The target was ribosomal-protein-serine acetyltransferase from Bacillota.

Target sequence: MIIETKRLSLRTFQEKDFADTFAIYKDNETCRYLLHDPWTSETAEDLFNVKISNSQLKRDQMLNLAVVFQNKIIGDLYVWYTDMRETVELGYSFNRAVSGNGFATEALQKLIHVLFEELDIHRIQVNIDSRNQASKKLCERLGMRIEGNFIEDYWNKGEWTMCKVYVGSRKI

Starting nanobody, numbered sequentially rather than by an antibody scheme: QVQLVESGGGLVQAGGSLRLSCAASGFISAMAEIYWYRQAPGKEREWVAAIITGLGYIEYADSVKGRFTISRDNAKNTVYLQMNSLKPEDTAVYYCYVRSSGHYWGQGTQVTVSA

Here is the predicted structure of the unmutated complex.
């Protein structure tokens, strides 16, 4: 699967993407709101191989798409099914060095369009840590509506956290 | 609705190995947290290992690091716990636990490690 935007290519991960992907996930601040700790030299190869295997949107696996800008991997997009038909959840991580260039909005706008128009998805959900202001602003720029605000509903990395749920729906 | 059935327990001598299986029925999200717990007689249930398969995230309790390995076969909807270099203190009932939209526990499988 390859998706093109004005500046970006979204495609499945390849062996050559390892170094750029490790640069994203070794960063403490990038992983602050993620469900895992930063990658280390001991863990990176195994974790990266999972992203390569996540090559199709299926009921029993995640899809990972590399965000490619000028032959560099600058981001990672995640898509996975929920237990409801035609409903997926999205996640994303971008290299902090490229922040402020509209890349996240550009990539996700196109992915959301493809999910609705080509992959027959009805509903898209984004769950964010309520402290994650960048993700909140991003979901708002994508035109998503807030449908949930959960207080201390999730245990993550040694603390109870709060979640906001942003939603987009395919227009009939 | 998820139902979990553990298997693979038994009696083994110290230093031996066992492989536990947790077969799941029903939908488990790629982002679900899947755990092995254990409970020895007269003790509280304790966490052993965790996996989130969509991310490849894996974590172990200090007491089992280097000896136990958690894995998942998505096609079979089954989670495994490979237990090597078993010690008498590993004797317990082992439970599979899935946290997603709900909390799902298996009935447990007995592991007994003789001196």
């Amino acid at each position: 699967m390859i998706i093109e935007t004005k500046r970006l290519s979204l495609r499945t991960f390849q062996e050559k993407d390892f170094a750029d992907t490790f640069a994203i996930y070794k960063d403490n601040e990038t992983c602050r709101y993620l469900l895992h700790d930063p990658w280390t030299s001991e863990t990176a190869e195994d974790l990266f191989n999972v992203k390569i295997s996540n090559s199709q949107l299926k009921r029993d696996q995640m899809l990972n798409l590399a965000v490619v800008f000028q032959n560099k991997i600058i981001g990672d997009l995640y898509v996975w099914y929920t237990d409801m038909r035609e409903t997926v959840e999205l996640g994303y991580s971008f290299n902090r060095a490229v922040s402020g260039n509209g890349f996240a909005t550009e990539a996700l706008q196109k992915l959301i369009h493809v999910l609705f128009e080509e992959l027959d998805i009805h509903r898209i959900q984004v769950n964010i840590d309520s402290r994650n202001q960048a993700s909140k602003k991003l979901c708002e720029r994508l035109g998503m509506r807030i449908e949930g605000n959960f207080i201390e509903d999730y245990w993550n990395k040694g603390e109870w956290t709060m979640c906001k749920v942003y939603v987009g729906s395919r227009k009939i | 609705q998820v139902q979990l059935v553990e298997s693979g327990g038994g009696l083994v001598q110290a230093g031996g190995s066992l492989r536990l299986s947790c077969a799941a029925s029903g939908f488990i999200s790629a982002m679900a947290e899947i755990y092995w717990y254990r409970q020895a007689p007269g003790k509280e249930r304790e966490w052993v290992a965790a996996i989130i398969t969509g991310l490849g995230y894996i974590e172990y309790a200090d007491s089992v690091k280097g000896r136990f390995t958690i894995s998942r076969d998505n096609a079979k909807n089954t989670v495994y716990l490979q237990m090597n270099s078993l010690k008498p203190e590993d004797t317990a009932v082992y439970y599979c636990y899935v946290r997603s939209s709900g909390h799902y526990w298996g009935q447990g499988t007995q592991v007994t490690v003789s001196a």

Every structure and binding outcome here was computed, not measured.

The first candidate, F27I+A30Y+E33W, was predicted to weaken binding. In the starting binder, these CDR1 positions all had partners: F27 lay against target R59, Y81, T82 and D83, A30 against target Q61 and M62, and E33 hydrogen-bonded to target Y154. The mutant could not be placed reliably on the target. Two new bulky rings may have crowded the loop, but the starting design remained the incumbent, the best so far, without any one mutation being singled out.

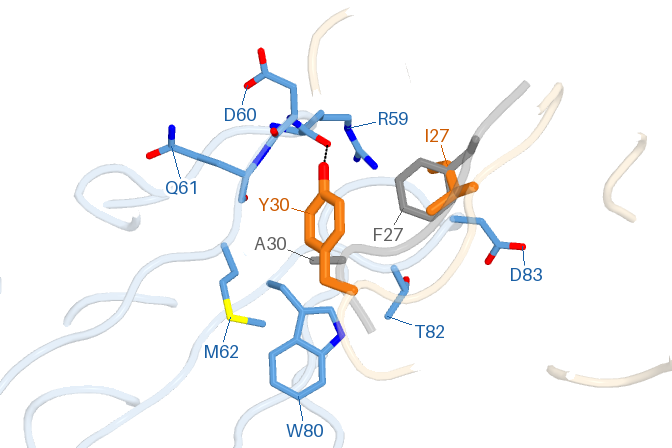
Binder mutations A30Y and F27I near target R59 to M62, T82 and D83, with old side chains gray, new ones orange and target residues blue. Only one of the repeated predictions is pictured each time, with dashes for its possible hydrogen bonds; a bond that most other predictions lack is treated as absent in the text.

With A30L+E33R+L55M in place, predicted binding rose. Binder L30 reached target D60 as well as Q61 and M62. R33 traded the hydrogen bond with target Y154 for one to the backbone of target L35, a natural job for a long donor side chain. In CDR2, M55 shifted from target M62 and Y78 to H36. The gain came despite costs, including the loss of binder R99's hydrogen bond to the target D153 backbone and the approach of binder E59 to the like-charged target D37. All three mutations passed into the new incumbent.

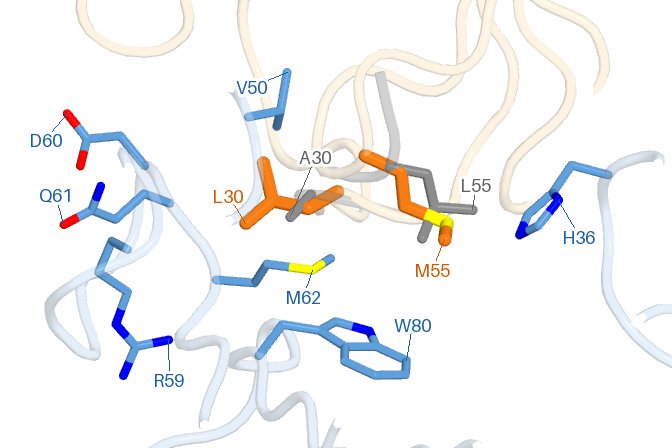
Binder mutations A30L and L55M with target H36, V50, R59 to M62 and W80.

F27L+L30V was flagged for a large predicted loss of affinity. Binder F27 had rested on target T82 and D83, whereas L27 only grazed target R59 and D83. V30 kept leucine's partners and added target W80, but binder R33 lost its backbone hydrogen bond. Leucine may have been a poor substitute for a broad, flat ring.

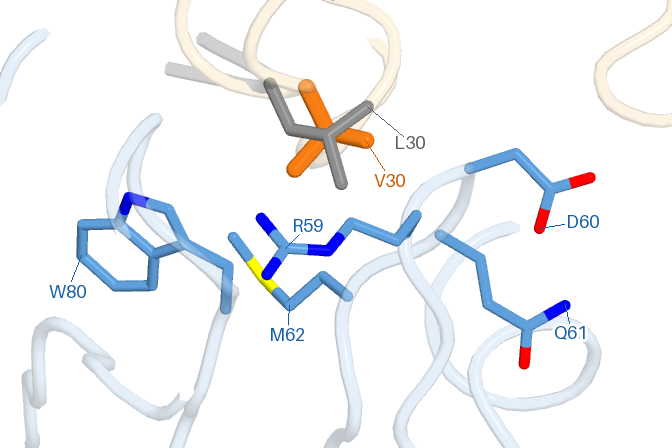
Binder mutation L30V with target R59 to M62 and W80.

With F27L+L30V+A32R, the modelled complex seemed more loosely bound than the incumbent. Binder A32 had lacked a steady partner, but R32 formed a salt bridge with target D83, which also hydrogen-bonded to binder S29 and S100. V30 held target D60 to M62, while L27 kept only D83. Since the same mutations without A32R had fared far worse, the arginine probably recovered some ground.

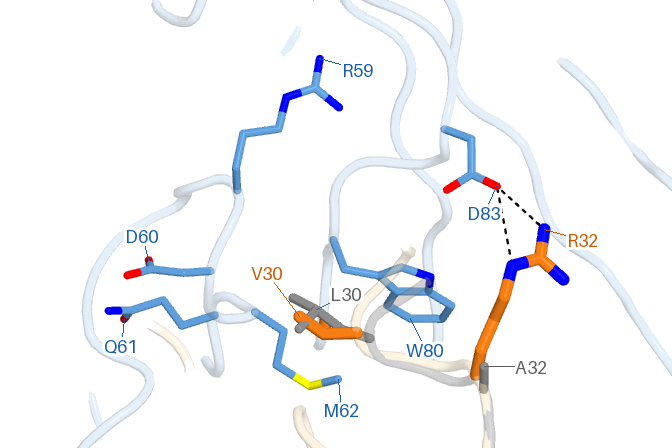
Binder mutations L30V and A32R with target R59 to M62, W80 and D83.

For R33K+Y57W, predicted binding stayed about level. The larger ring of binder W57 added target D37 to tyrosine's partners, H36 and L47, but K33 merely brushed target L35, where arginine had made a hydrogen bond. Gain and loss may have cancelled, and the incumbent stood.

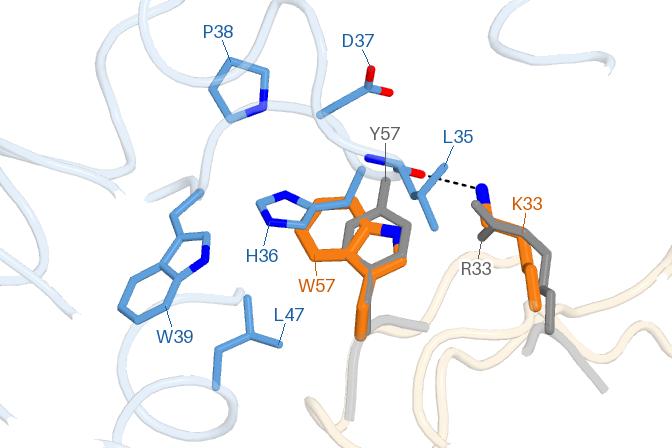
Binder mutations Y57W and R33K with target L35 to W39 and L47.

For the F27L+A32R variant, the predicted strength of binding shrank sharply. The mutations removed the ring resting on target T82 and D83 and put a long, charged side chain at a previously idle position. No dependable binding geometry emerged, and the contacts did not explain why this pair had fared better alongside L30V.

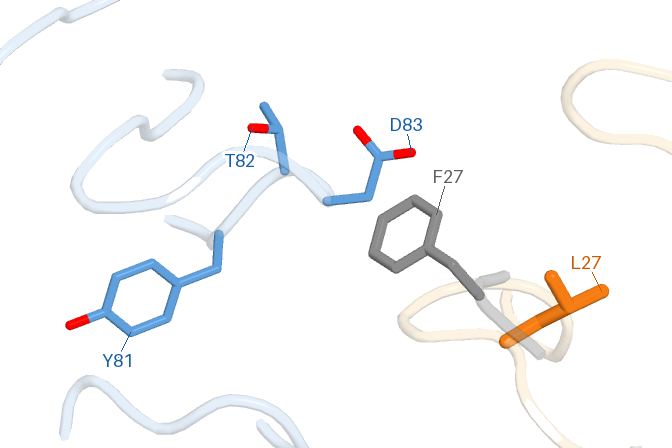
Binder mutation F27L, laid onto the earlier design's pose, with target Y81, T82 and D83.

The computed effect of L30A+R33I+M55L was to weaken binding. Binder A30 gave up target D60 and Q61, touching M62 and W80 instead, and L55 moved from target H36 back to M62 and Y78. Isoleucine has no side-chain donor, so I33 could not replace arginine's bond to the target L35 backbone and only skimmed target Y154. Either the shorter reach at 30 or the missing donor could have contributed.

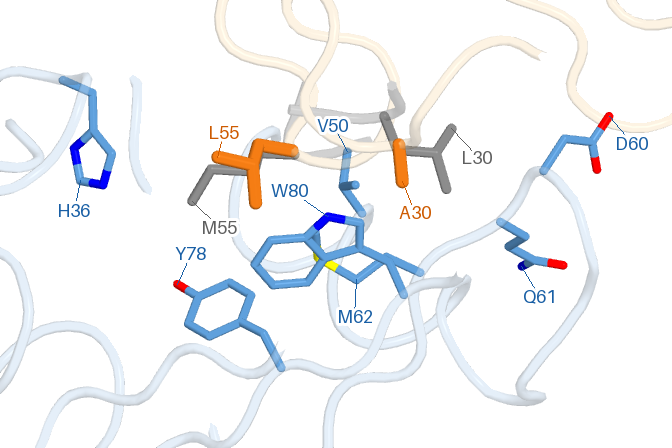
Binder mutations L30A and M55L with target H36, V50, D60 to M62, Y78 and W80.

With F27Y+G56S in place, predicted binding fell steeply, and the binder's position became uncertain. Tyrosine added a hydroxyl to the ring lying on target T82 and D83. Binder G56 had made only slight contact with target L47 and V50, but glycine permits tight turns and close approaches that even serine might have disturbed.

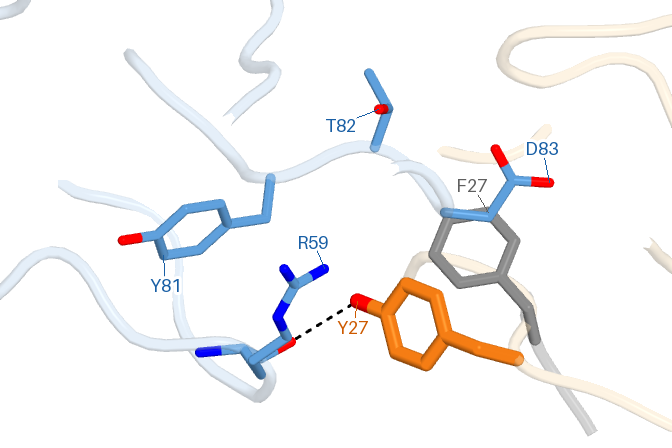
Binder mutation F27Y with target R59 and Y81 to D83.

F27L+A32R+R33K drew a flag for lower predicted affinity. Binder K33 preserved the hydrogen bond to the target L35 backbone, and the formerly idle position 32 now packed against and hydrogen-bonded to target Y154. L27 again held target D83 but lost T82. R33K softened the loss seen with F27L+A32R alone, but the incumbent stayed ahead.

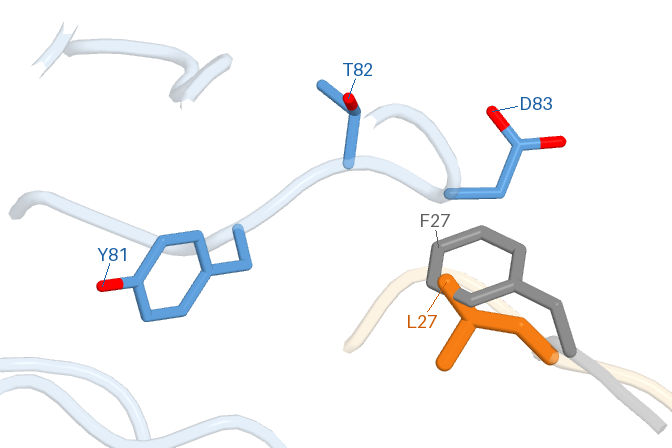
Binder mutation F27L with target Y81, T82 and D83.

With F27N+G54R+Y57F, the complex seemed far more loosely bound in the prediction, with no trustworthy pose. Binder G54 had hydrogen-bonded through its backbone to target N54, an approach that might have left little room for arginine. The candidate also swapped the ring on target T82 and D83 for a small amide and removed the hydroxyl from the ring on target H36 and L47.

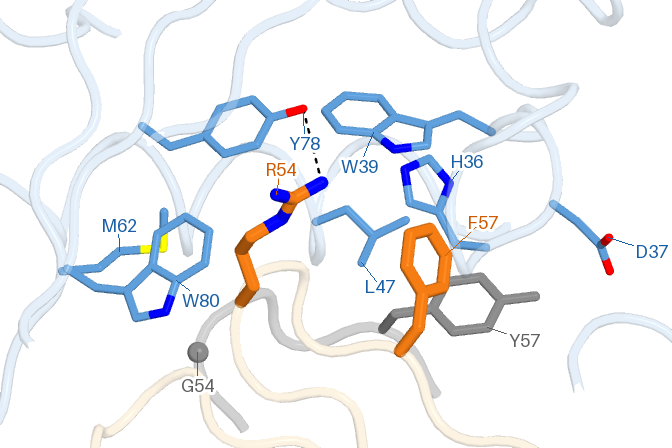
Binder mutations G54R and Y57F with target H36, D37, W39, L47, M62, Y78 and W80.

For F27Y+M31K+Y57T, predicted binding deteriorated relative to the incumbent. Binder Y27 kept target T82 and D83. K31 retained methionine's contacts with target L35 and W80, lost M62 and formed a salt bridge with target E89, while the small T57 kept target H36 but lost L47. A charge pair has to repay the cost of shedding water, and this one apparently could not offset the lost packing.

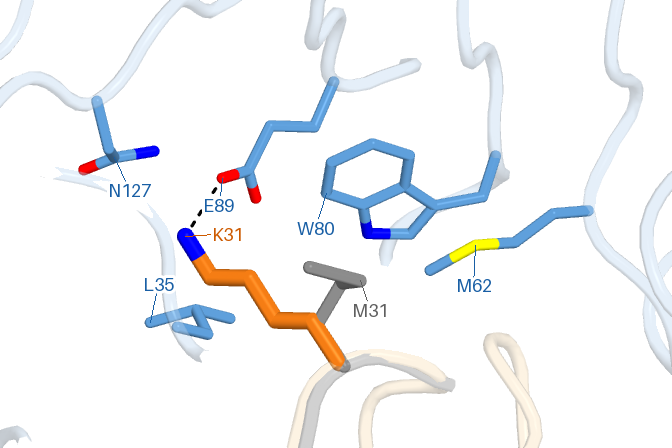
Binder mutation M31K with target L35, M62, W80, E89 and N127.

For the R33L+M55E+Y57F variant, computed binding strength dropped greatly, and no reliable complex was found. Binder L33 could not donate arginine's hydrogen bond to target L35, and F57 lacked tyrosine's hydroxyl. E55 replaced a methionine lying on target H36 with a negative charge, possibly unwelcome near a largely nonpolar patch and the acidic target D37.

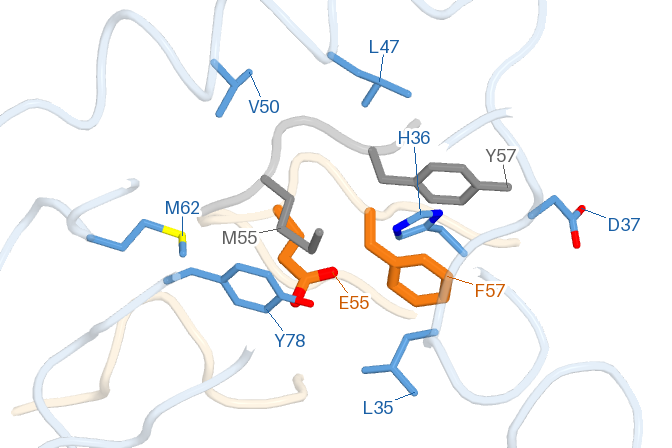
Binder mutations Y57F and M55E with target L35 to D37, L47, V50, M62 and Y78.

S29G+M31E+G56V was predicted to weaken binding severely. Binder S29 and G56 had made only glancing contacts, with target W80 and with target L47 and V50 respectively, while M31 had sat among target L35, M62 and W80. The mutant had no convincing pose. An acid in that greasy spot near target E89, or a branched residue replacing G56, could have been responsible.

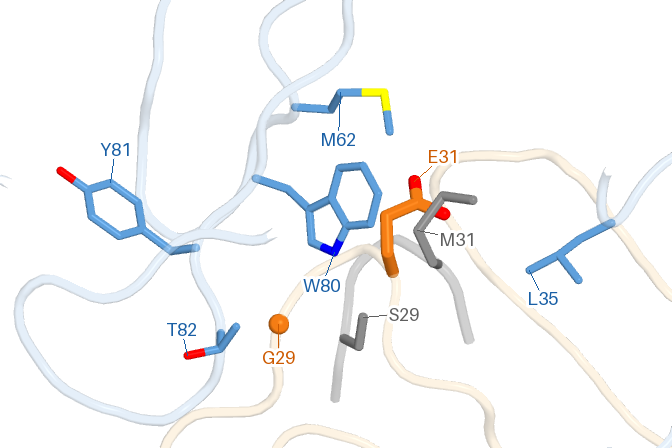
Binder mutations M31E and S29G with target L35, M62 and W80 to T82.

With L30R+R33K+Y57L in place, predicted binding plunged, leaving no credible contacts to inspect. Binder L30 had packed on target D60 to M62, and arginine there might have met repulsion from nearby target R59. L57 removed the ring from target H36 and L47. Lysine at 33 was a less likely cause, having been tolerated alongside Y57W.

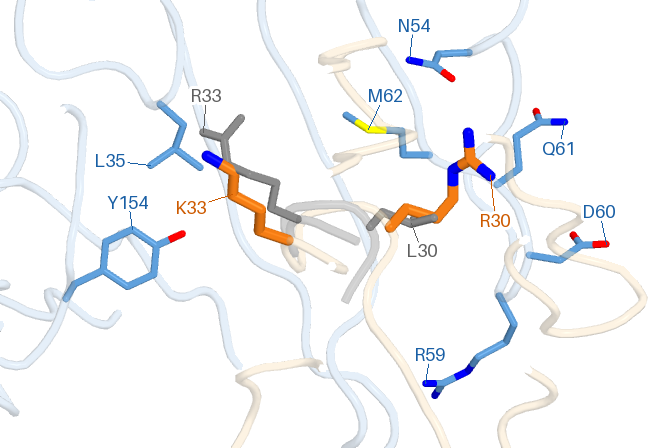
Binder mutations L30R and R33K with target L35, N54, R59 to M62 and Y154.

L30G+M31F+R33Y was flagged for a large loss of computed affinity, with its pose unresolved. Binder G30 had no side chain to offer target D60 to M62, F31 put a rigid ring where flexible methionine had met target L35, M62 and W80, and Y33 replaced the arginine bonded to the target L35 backbone. Neighboring bulk at 31 and 33 may have been hard to accommodate.

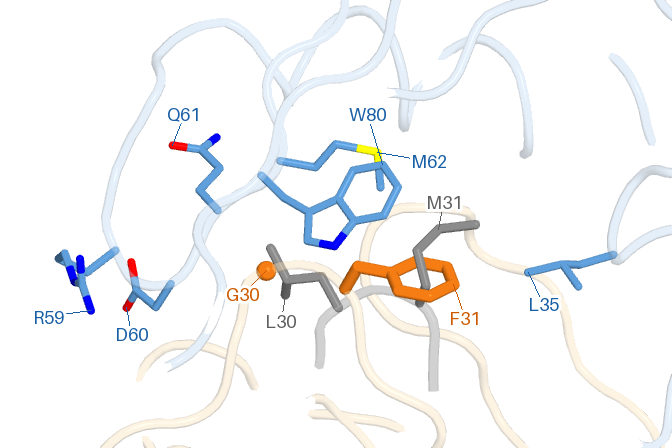
Binder mutations L30G and M31F with target L35, R59 to M62 and W80.

With M31G+R33K+Y57W, the modelled complex seemed more tightly bound. Binder G31 had almost none of methionine's contact with target L35, M62 and W80. Yet K33 now packed on target L35, bonded to its backbone and reached target N156, while binder Y35 gained hydrogen bonds to target Y154 and N156. W57 again added target D37, and binder M55 moved from target H36 to Y78. Because R33K+Y57W alone had changed little, M31G made the difference in this background, perhaps by giving the loop room or flexibility to settle. This candidate became the incumbent.

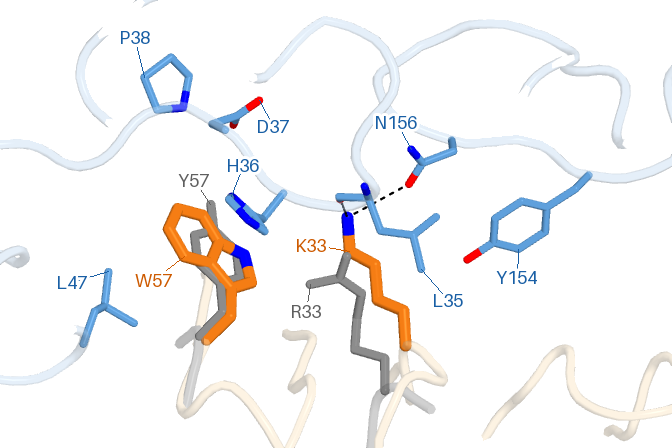
Binder mutations Y57W and R33K with target L35 to P38, L47, Y154 and N156.

For F27Y+S29L+I52P, predicted binding deteriorated badly, and the binder found no well-defined position. Binder S29 had by now been hydrogen-bonding to target W80, which a leucine side chain could not do. P52 replaced an isoleucine packed on target L35 and may have distorted CDR2, while Y27 again altered the ring on target T82 and D83.

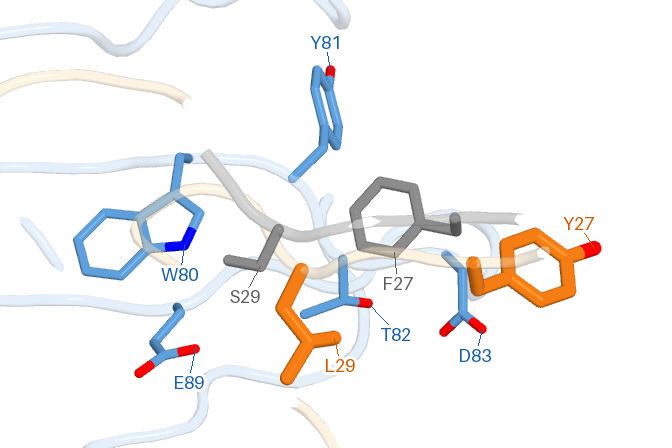
Binder mutations F27Y and S29L, laid onto the earlier design's pose, with target W80 to D83 and E89.

For the S29P+L30Q variant, the predicted strength of binding grew. Binder P29 gave up the hydrogen bond to target W80 and only lightly touched W80 to T82. Q30 regained target D60 while keeping Q61 and M62, and binder F27 spread onto target R59 and Y81, although the bonds from binder K33 and Y35 to target N156 disappeared. Proline may have stiffened the loop in a useful shape, and glutamine plausibly suited this partly polar stretch, but their effects were not separated. Both were kept.

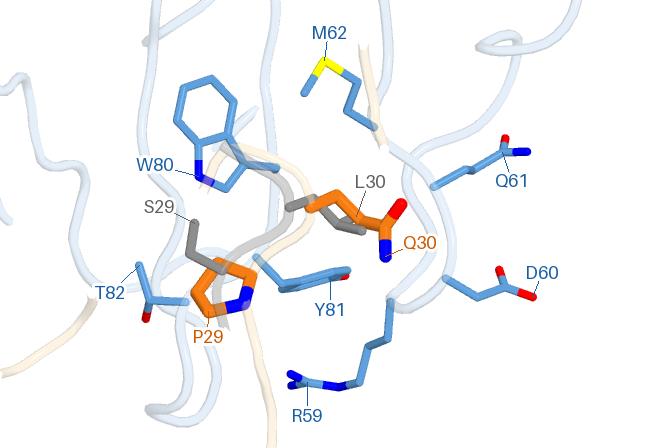
Binder mutations L30Q and S29P with target R59 to M62 and W80 to T82.

That last incumbent was the best design overall. It carried S29P+A30Q+M31G+E33K+L55M+Y57W, had a confidently modelled interface and was predicted to bind far better than the start.

Final sequence: QVQLVESGGGLVQAGGSLRLSCAASGFIPQGAKIYWYRQAPGKEREWVAAIITGMGWIEYADSVKGRFTISRDNAKNTVYLQMNSLKPEDTAVYYCYVRSSGHYWGQGTQVTVSA

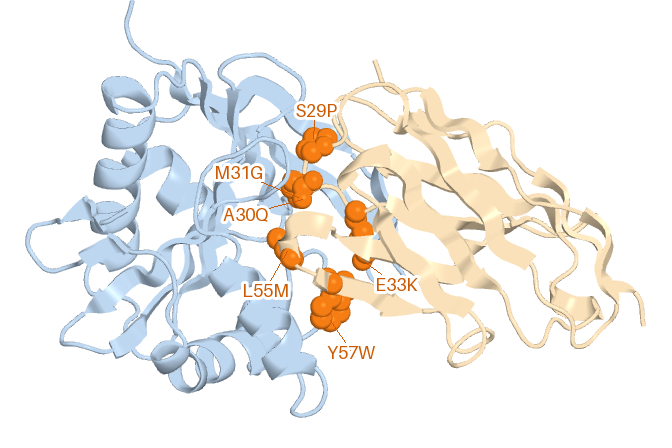
The whole final complex, with the target pale blue, the binder pale orange and side chains that differ from the start as orange spheres.

In CDR1, the predictions favored phenylalanine at binder position 27, lying across target R59 and Y81 to D83. Every candidate that replaced it lost ground, though always alongside other mutations. They also favored a medium-length, uncharged side chain at 30 against target D60 to M62, glycine at 31, and proline at 29 when paired with Q30. Position 33 did best with lysine or arginine donating to the target L35 backbone, with binder Y35 bonding to target Y154 nearby.

In CDR2, the favored design had nonpolar I52 on target L35 and M55 on target M62 and Y78, the G54 backbone bonded to target N54, and a large aromatic at 57 covering target H36, D37 and L47. The unmutated CDR3 completed the interface: binder R99 formed a salt bridge with target D153 and packed on Y154, S101 hydrogen-bonded to target D83, and H103 to the target D153 backbone.

Judged from combined mutations, the predictions disfavored hydrophobic or aromatic residues at binder position 33, acids at 31 or 55, nonaromatic residues at 57, and replacing the glycines at 54 and 56. New salt bridges were not enough to lift the candidates that made them; the favored binders combined well-fitted packing with hydrogen bonds to the target's backbone.